# Reading a minibinder's mutations against a bacterial DUF302 protein

The target is a DUF302 domain-containing protein from bacteria.

Target sequence: MKRFEITVKSEKSFDQAVSAIEEKAAEKGFRVLHTHDVAKTLTEKGFAREPLKIVEICNAKYASQVLEKDVRIALMLPCPISIYEQKGETFISTMLPTAIVDFFPEAGIETLASDVERIVLDIINLAK

Starting minibinder: GFNALEKYPDPESWFEFRMQFMAIFLDLVRERGYELEDMTGKQVSKFFDENVEAVEAETEAQQ

Predicted complex (target, then binder):
């Protein structure tokens, strides 16, 4: 089975890792569309947990190209990068863009997904 | 048709829809005796195509 996710440990604090992801995404041509404070939302609903944010990044050209192939690909967009704290350590994880190909094997997005994946992994590696 | 983008135009509601959609989809995969990582690409595509509308409807019912 092809790998569909990656998780790495960050040497930064939780807040520093979130900021680094946002900064590196912008440097690599991906706009940060929104950063979800999931732990805050869950705590407000009575479900306390350790820090978790999801940074959603997008490049409009790549998004347009994949959506032209199959609009249902929107279910996998924008690209989410999760940053979370666990027992005092910070982790960064994402679903690999090439995993989307398995959902839409006839869309012809293999090269596009691979290109996006290379950039997302570079963002994570530079930010960790 | 797939009209979720029109129903959930703001980032928070779209995010919540997608999260619930994927959770329901993965639960359905497991109900049929599979794990997503053990499926071939053809199996994933077929299963997704067969169930996307039902999962979308269930996700909307839970919003």
């Amino acid at each position: 089975m092809k790998r569909f996710e990656i998780t790495v440990k960050s040497e930064k604090s939780f807040d520093q890792a979130v900021s680094a992801i946002e900064e590196k995404a912008a440097e690599k041509g991906f706009r940060v569309l929104h950063t979800h404070d999931v732990a805050k939302t869950l705590t407000e609903k009575g479900f306390a947990r350790e820090p978790l944010k999801i940074v959603e990044i997008c490049n409009a050209k790549y998004a347009s190209q994949v959506l032209e192939k199959d609009v249902r690909i929107a279910l996998m967009l924008p690209c989410p990068i999760s940053i979370y704290e666990q027992k005092g350590e910070t982790f960064i994880s994402t679903m690999l863009p090439t995993a989307i190909v398995d959902f839409f094997p006839e869309a012809g997005i293999e090269t596009l997904a691979s290109d996006v994946e290379r950039i997302v992994l570079d963002i994570i590696n530079l930010a960790k | 048709g797939f009209n979720a983008l029109e129903k959930y135009p703001d980032p928070e509601s779209w995010f919540e829809f997608r999260m619930q959609f994927m959770a329901i989809f993965l639960d359905l995969v497991r109900e049929r005796g599979y794990e997503l990582e053990d499926m071939t690409g053809k199996q994933v595509s077929k299963f997704f195509d067969e169930n996307v509308e039902a999962v979308e409807a269930e996700t909307e019912a839970q919003q």

Nothing here is measured: every structure and every outcome is a computed prediction.

## 1. F48→I

Q: Is the F48→I variant predicted to hold onto the target as well as the starting design?

A: No, it holds on less well in the model. The mutation trades an aromatic ring in the binder's second helix for a smaller, branched side chain. Neither design can be placed reliably on the target, so contacts cannot explain the drop. The start remains the running best.

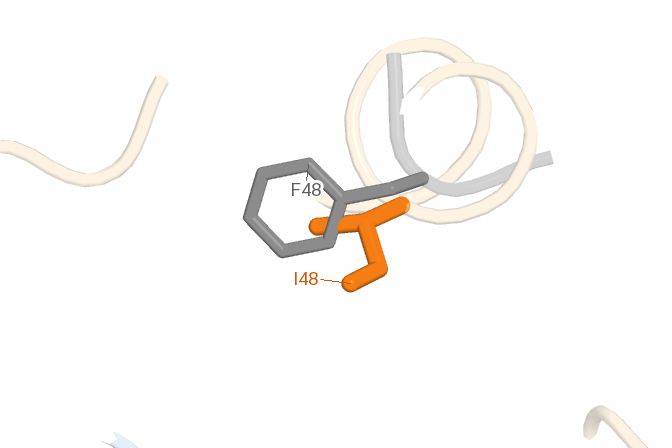
F48→I, with the old binder laid onto the new pose, the old side chain gray and the new one orange; target residues, blue in close-ups, are too distant to appear here. Only one of the repeated predictions is pictured each time, with dashes for its possible hydrogen bonds; the text goes by what most predictions agree on, which may be fewer bonds.

## 2. V52→I

Q: True or false: V52→I strengthens predicted binding.

A: False; predicted binding is essentially unchanged. Isoleucine adds one carbon at this second-helix position, and the binder's placement stays uncertain. Valine is kept.

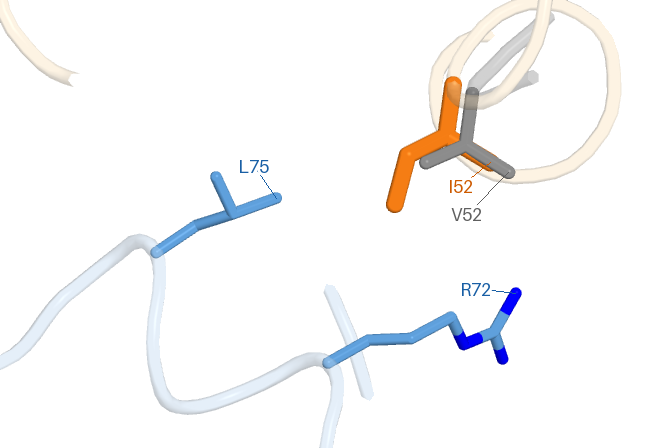
V52→I beside target R72 and L75.

## 3. R18→L

Q: True or false: the R18→L variant would outperform the running best in modelled binding.

A: False, it is expected to underperform. The binder's first helix loses a long, positively charged side chain. That charge may matter, but there is no dependable pose to check it against. Arginine stays.

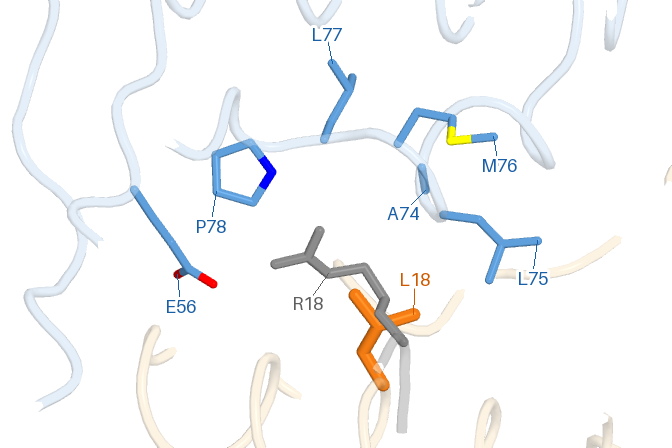
R18→L with target E56 and the stretch from A74 to P78.

## 4. G41→S

Q: What's the predicted binding outcome of G41→S?

A: An improvement. The binder now takes up a credible pose, with S41 in its second helix resting against target D102. Serine offers a small polar side chain and a less flexible backbone than glycine, and either could contribute. This variant becomes the running best.

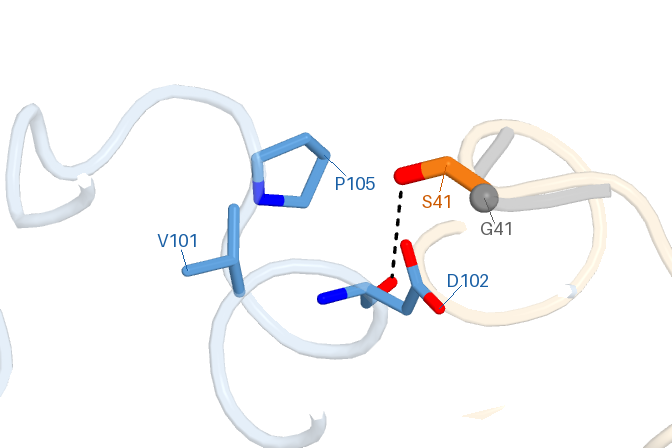
G41→S near target V101, D102 and P105.

## 5. V52→F

Q: Does V52→F help or hurt predicted binding?

A: It helps a great deal. Binder V52 only grazes target R72 and L75, whereas phenylalanine packs against both. The ring probably spans a gap that smaller side chains fill poorly, which fits the earlier tie with isoleucine.

Elsewhere, binder M22 shifts from target M76 to F103, while binder E12 and F48 stop packing against target H34 and L75, respectively. F52 is carried forward with S41.

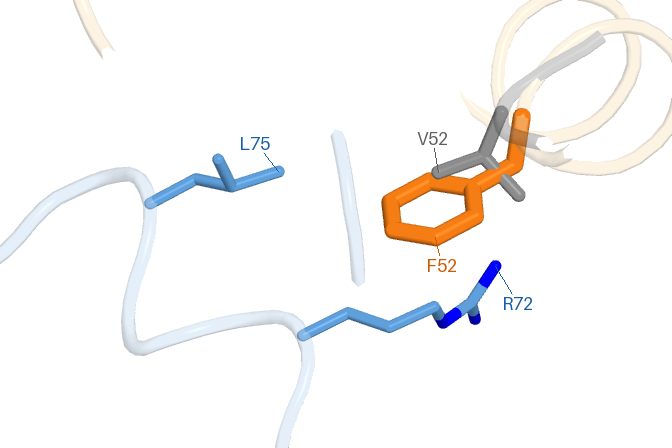
V52→F beside target R72 and L75.

## 6. F52→I

Q: Does the F52→I variant still hold onto the target as well as before?

A: No, it is predicted to hold on far less well. Isoleucine still reaches target R72 and L75, so touching them is apparently not enough. Binder F2, F17 and M22 lose their respective contacts with target V71, L75 and F103, although binder F48 regains L75. The broad ring may help seat the whole binder, and it stays.

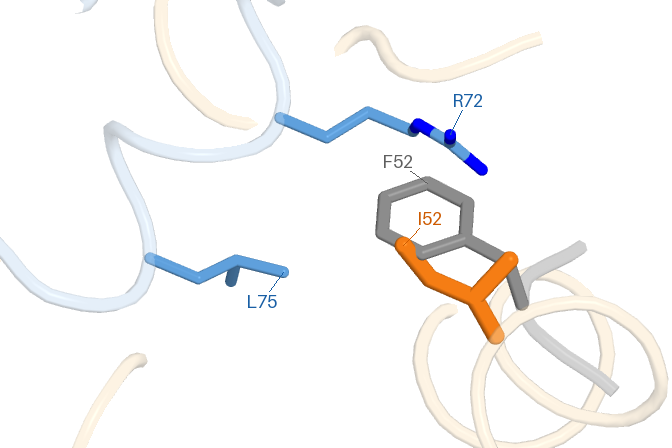
F52→I with target R72 and L75.

## 7. W14→L

Q: True or false: W14→L strengthens binding to the target.

A: False; computed binding gets weaker. From the binder's first helix, W14 lies against target A74 and L75 and hydrogen-bonds to the backbone of L77. Leucine is smaller, has no side-chain hydrogen-bond donor and makes no lasting contact, which likely explains the loss. W14 is retained.

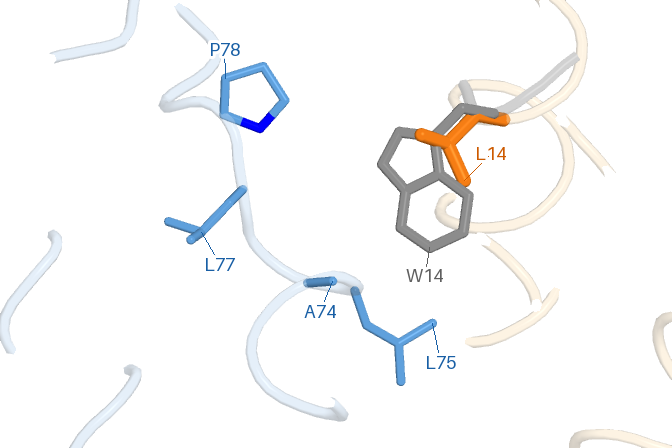
W14→L near target A74, L75, L77 and P78.

## 8. E12→D/R18→E/F48→Y

Q: True or false: the E12→D/R18→E/F48→Y variant would outperform the running best.

A: False, it is predicted to underperform badly, and it no longer docks convincingly. In the running best, first-helix E12 hydrogen-bonds to target H34 and H36, and binder F48 sits against target F103 and F104. Binder R18 forms a salt bridge with target E56, touches L75 and L77, and hydrogen-bonds to the L77 backbone.

Reversing the charge beside target E56 is a plausible culprit, but the shorter acid and the added hydroxyl could also contribute. None of the three is kept.

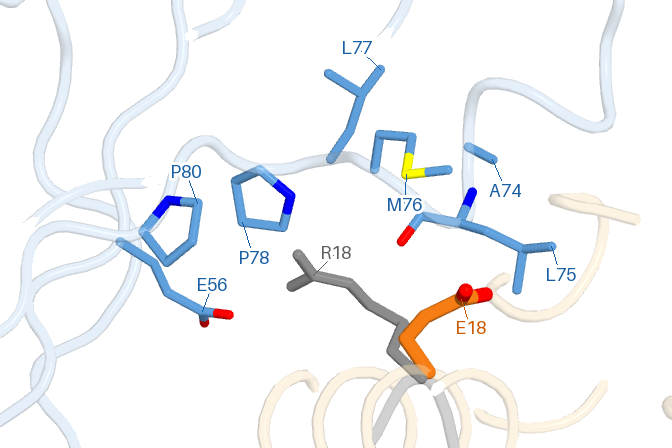
R18→E, with the variant laid onto the earlier design's pose, near target E56, A74 to P78, and P80.

## 9. F2→V

Q: What's the modelled binding outcome of F2→V?

A: A reduction. F2, in the binder's opening loop, contacts target V71, R72 and L75. Valine keeps the first two but misses L75. Covering less of this hydrophobic patch seems to outweigh a new hydrogen bond from binder S41 to the backbone of target D102. F2 stays.

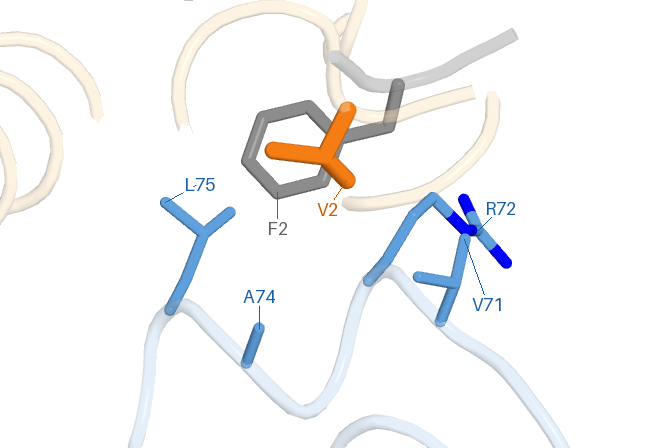
F2→V beside target V71, R72, A74 and L75.

## 10. L5→P/V44→I/F52→I

Q: Does L5→P/V44→I/F52→I help or hurt?

A: It hurts predicted binding. In the binder's opening loop, L5 leans on target A74, which proline only brushes. In the second helix, I44 keeps valine's contact with target F103 and adds D102, while I52 still meets target R72 and L75. Binder S41 moves its hydrogen bond to the backbone of target D102.

As with F52→I alone, binder F2 loses target V71 and binder F17 loses target L75. The missing ring is therefore a reasonable suspect, though the drop is smaller here. The running best stands.

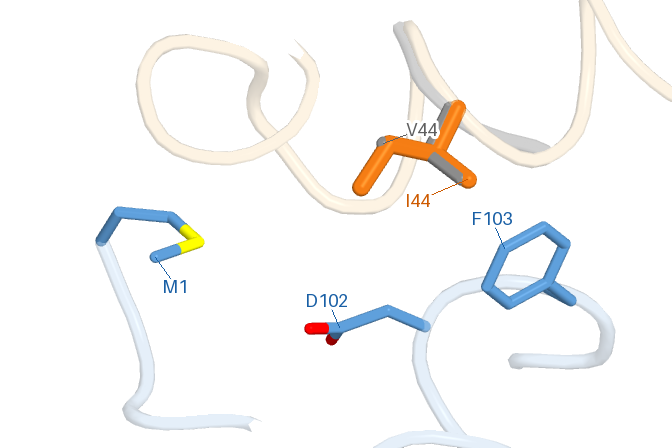
V44→I with target M1, D102 and F103.

## 11. S41→G

Q: Does the S41→G variant still hold onto the target as well as before?

A: Yes, just as well in the prediction. Binder S41 touches and hydrogen-bonds to target D102, which glycine scarcely reaches. Serine helped earlier, so perhaps F52 now steadies the complex enough to make that contact dispensable. With nothing gained, S41 remains.

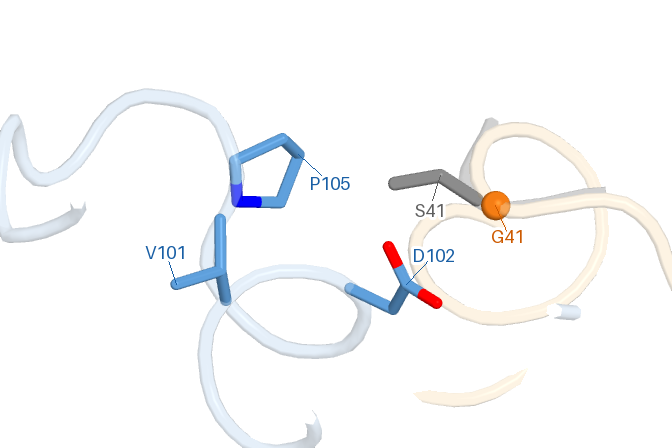
S41→G near target V101, D102 and P105.

## 12. M19→A/I24→N/F52→I

Q: True or false: M19→A/I24→N/F52→I strengthens binding to the target.

A: False; predicted binding gets much weaker, and the pose becomes unreliable. Binder M19 and I24, both in the first helix, have no consistent target contact, so replacing them might disturb the binder's own packing. The variant also gives up the ring against target R72 and L75, a costly change by itself. All three mutations are dropped.

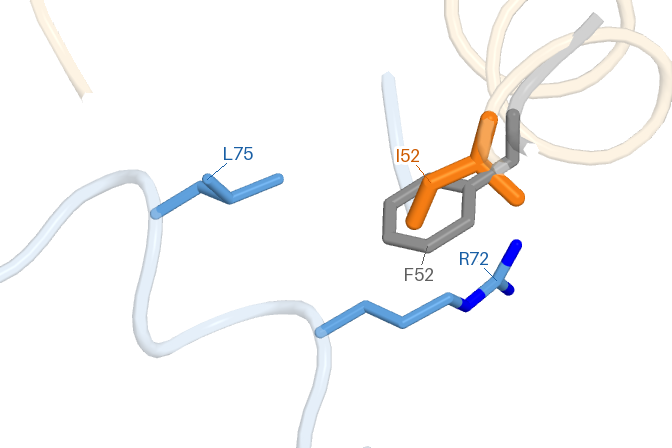
F52→I, with the variant laid onto the earlier design's pose, beside target R72 and L75.

## 13. L5→K/V44→I/N51→H

Q: True or false: the L5→K/V44→I/N51→H variant would outperform the running best.

A: True, it is predicted to outperform it. Binder V44 touches only target F103, while I44 also reaches K2, F4 and D102. Binder loop residue E37 now meets target M1 and makes a backbone-to-backbone hydrogen bond with K2. Binder K5 gives up leucine's contact with target A74, and second-helix position 51 has no stable target contact either way.

Binder W14 loses its hydrogen bond to target L77, and binder R18 and L36 stop packing against target L77 and M1, respectively. Fuller packing around I44 could explain the net gain, but no variant isolates it. All three mutations enter the running best.

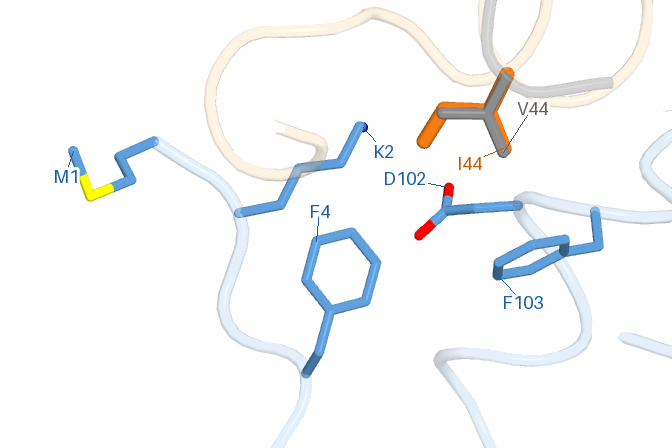
V44→I among target M1, K2, F4, D102 and F103.

## 14. S41→G

Q: What's the predicted binding outcome of S41→G in this new background?

A: A reduction. Glycine again gives up the hydrogen bond to target D102, but now the neighbouring binder loop also rearranges. Its E37 lets go of target M1 and K2, and its L36 leaves target F4, while binder L36, M39 and I44 pick up target M1. Serine's value seems to depend on its surroundings, and here it may support the loop's position. It stays.

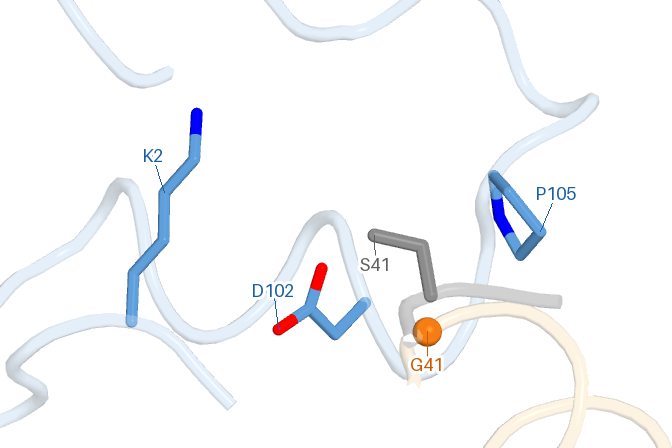
S41→G near target K2, D102 and P105.

## 15. T59→I

Q: Does T59→I help or hurt?

A: It hurts modelled binding. Neither side chain makes steady contact with the target from this spot late in the second helix. Binder W14 regains its hydrogen bond to the target L77 backbone and binder F48 picks up target L75, so the contacts do not explain the decline. T59 is kept.

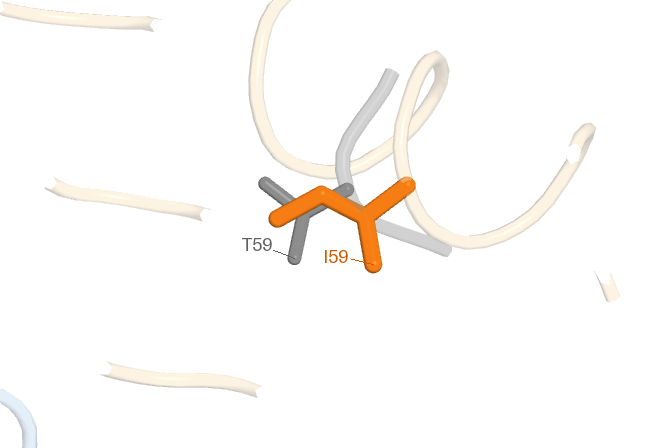
T59→I, with no target residue close enough to draw.

## 16. S41→W

Q: Does the S41→W variant still hold onto the target as well as before?

A: No, its predicted hold is far weaker. Tryptophan touches target K2, D102 and F103 but lacks serine's hydrogen bond to D102. Binder W14, S45 and F48 gain contacts, yet binder F25, L36 and E37 lose theirs with target F103, F4 and M1, respectively. The bulky ring probably pushes this part of the interface out of place. S41 is retained.

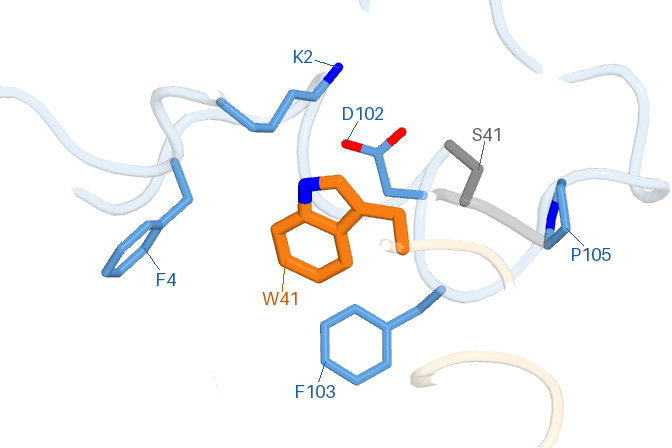
S41→W among target K2, F4, D102, F103 and P105.

## What this target wants from a binder

The best design overall carries L5→K/G41→S/V44→I/N51→H/V52→F. It has a confidently modelled interface and is predicted to bind far better than the start.

Final sequence: GFNAKEKYPDPESWFEFRMQFMAIFLDLVRERGYELEDMTSKQISKFFDEHFEAVEAETEAQQ

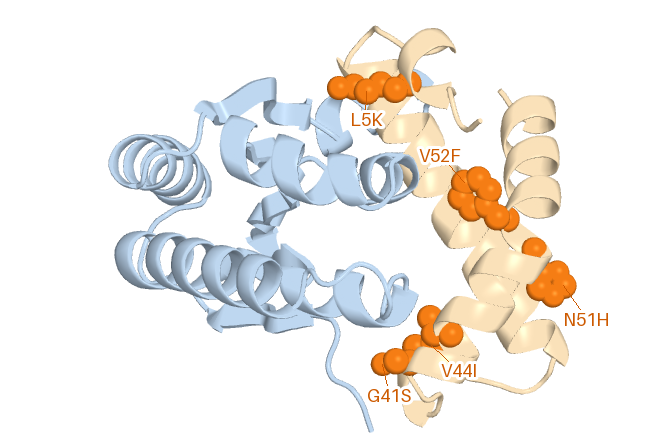
The final complex, with the target pale blue, the binder pale orange and the side chains that differ from the start as orange spheres.

The predictions favor large aromatic side chains around target V71, R72, A74 and L75. Binder F52 is the clearest case, supported by F2 and W14, and shrinking any of them lowers predicted binding. Binder F17 and F21 also cover target L75, though neither is varied.

A second hydrophobic patch centres on target F103, with F4 and F104 alongside. It takes binder M22, F25, L36, I44 and F48. Phenylalanine is favored over isoleucine at 48, while I44 is supported only as part of a combination. At the edge, binder position 41 does best with a small side chain, and serine can hydrogen-bond to target D102.

Among the polar contacts, the predictions favor keeping binder R18 opposite target E56. Binder E12 pairs with target H34 and H36, and binder D49 with target R72, although neither is tested alone. The changes to avoid, according to the models, are replacing interface rings with smaller aliphatic groups, removing the arginine at 18 and putting a bulky ring at 41.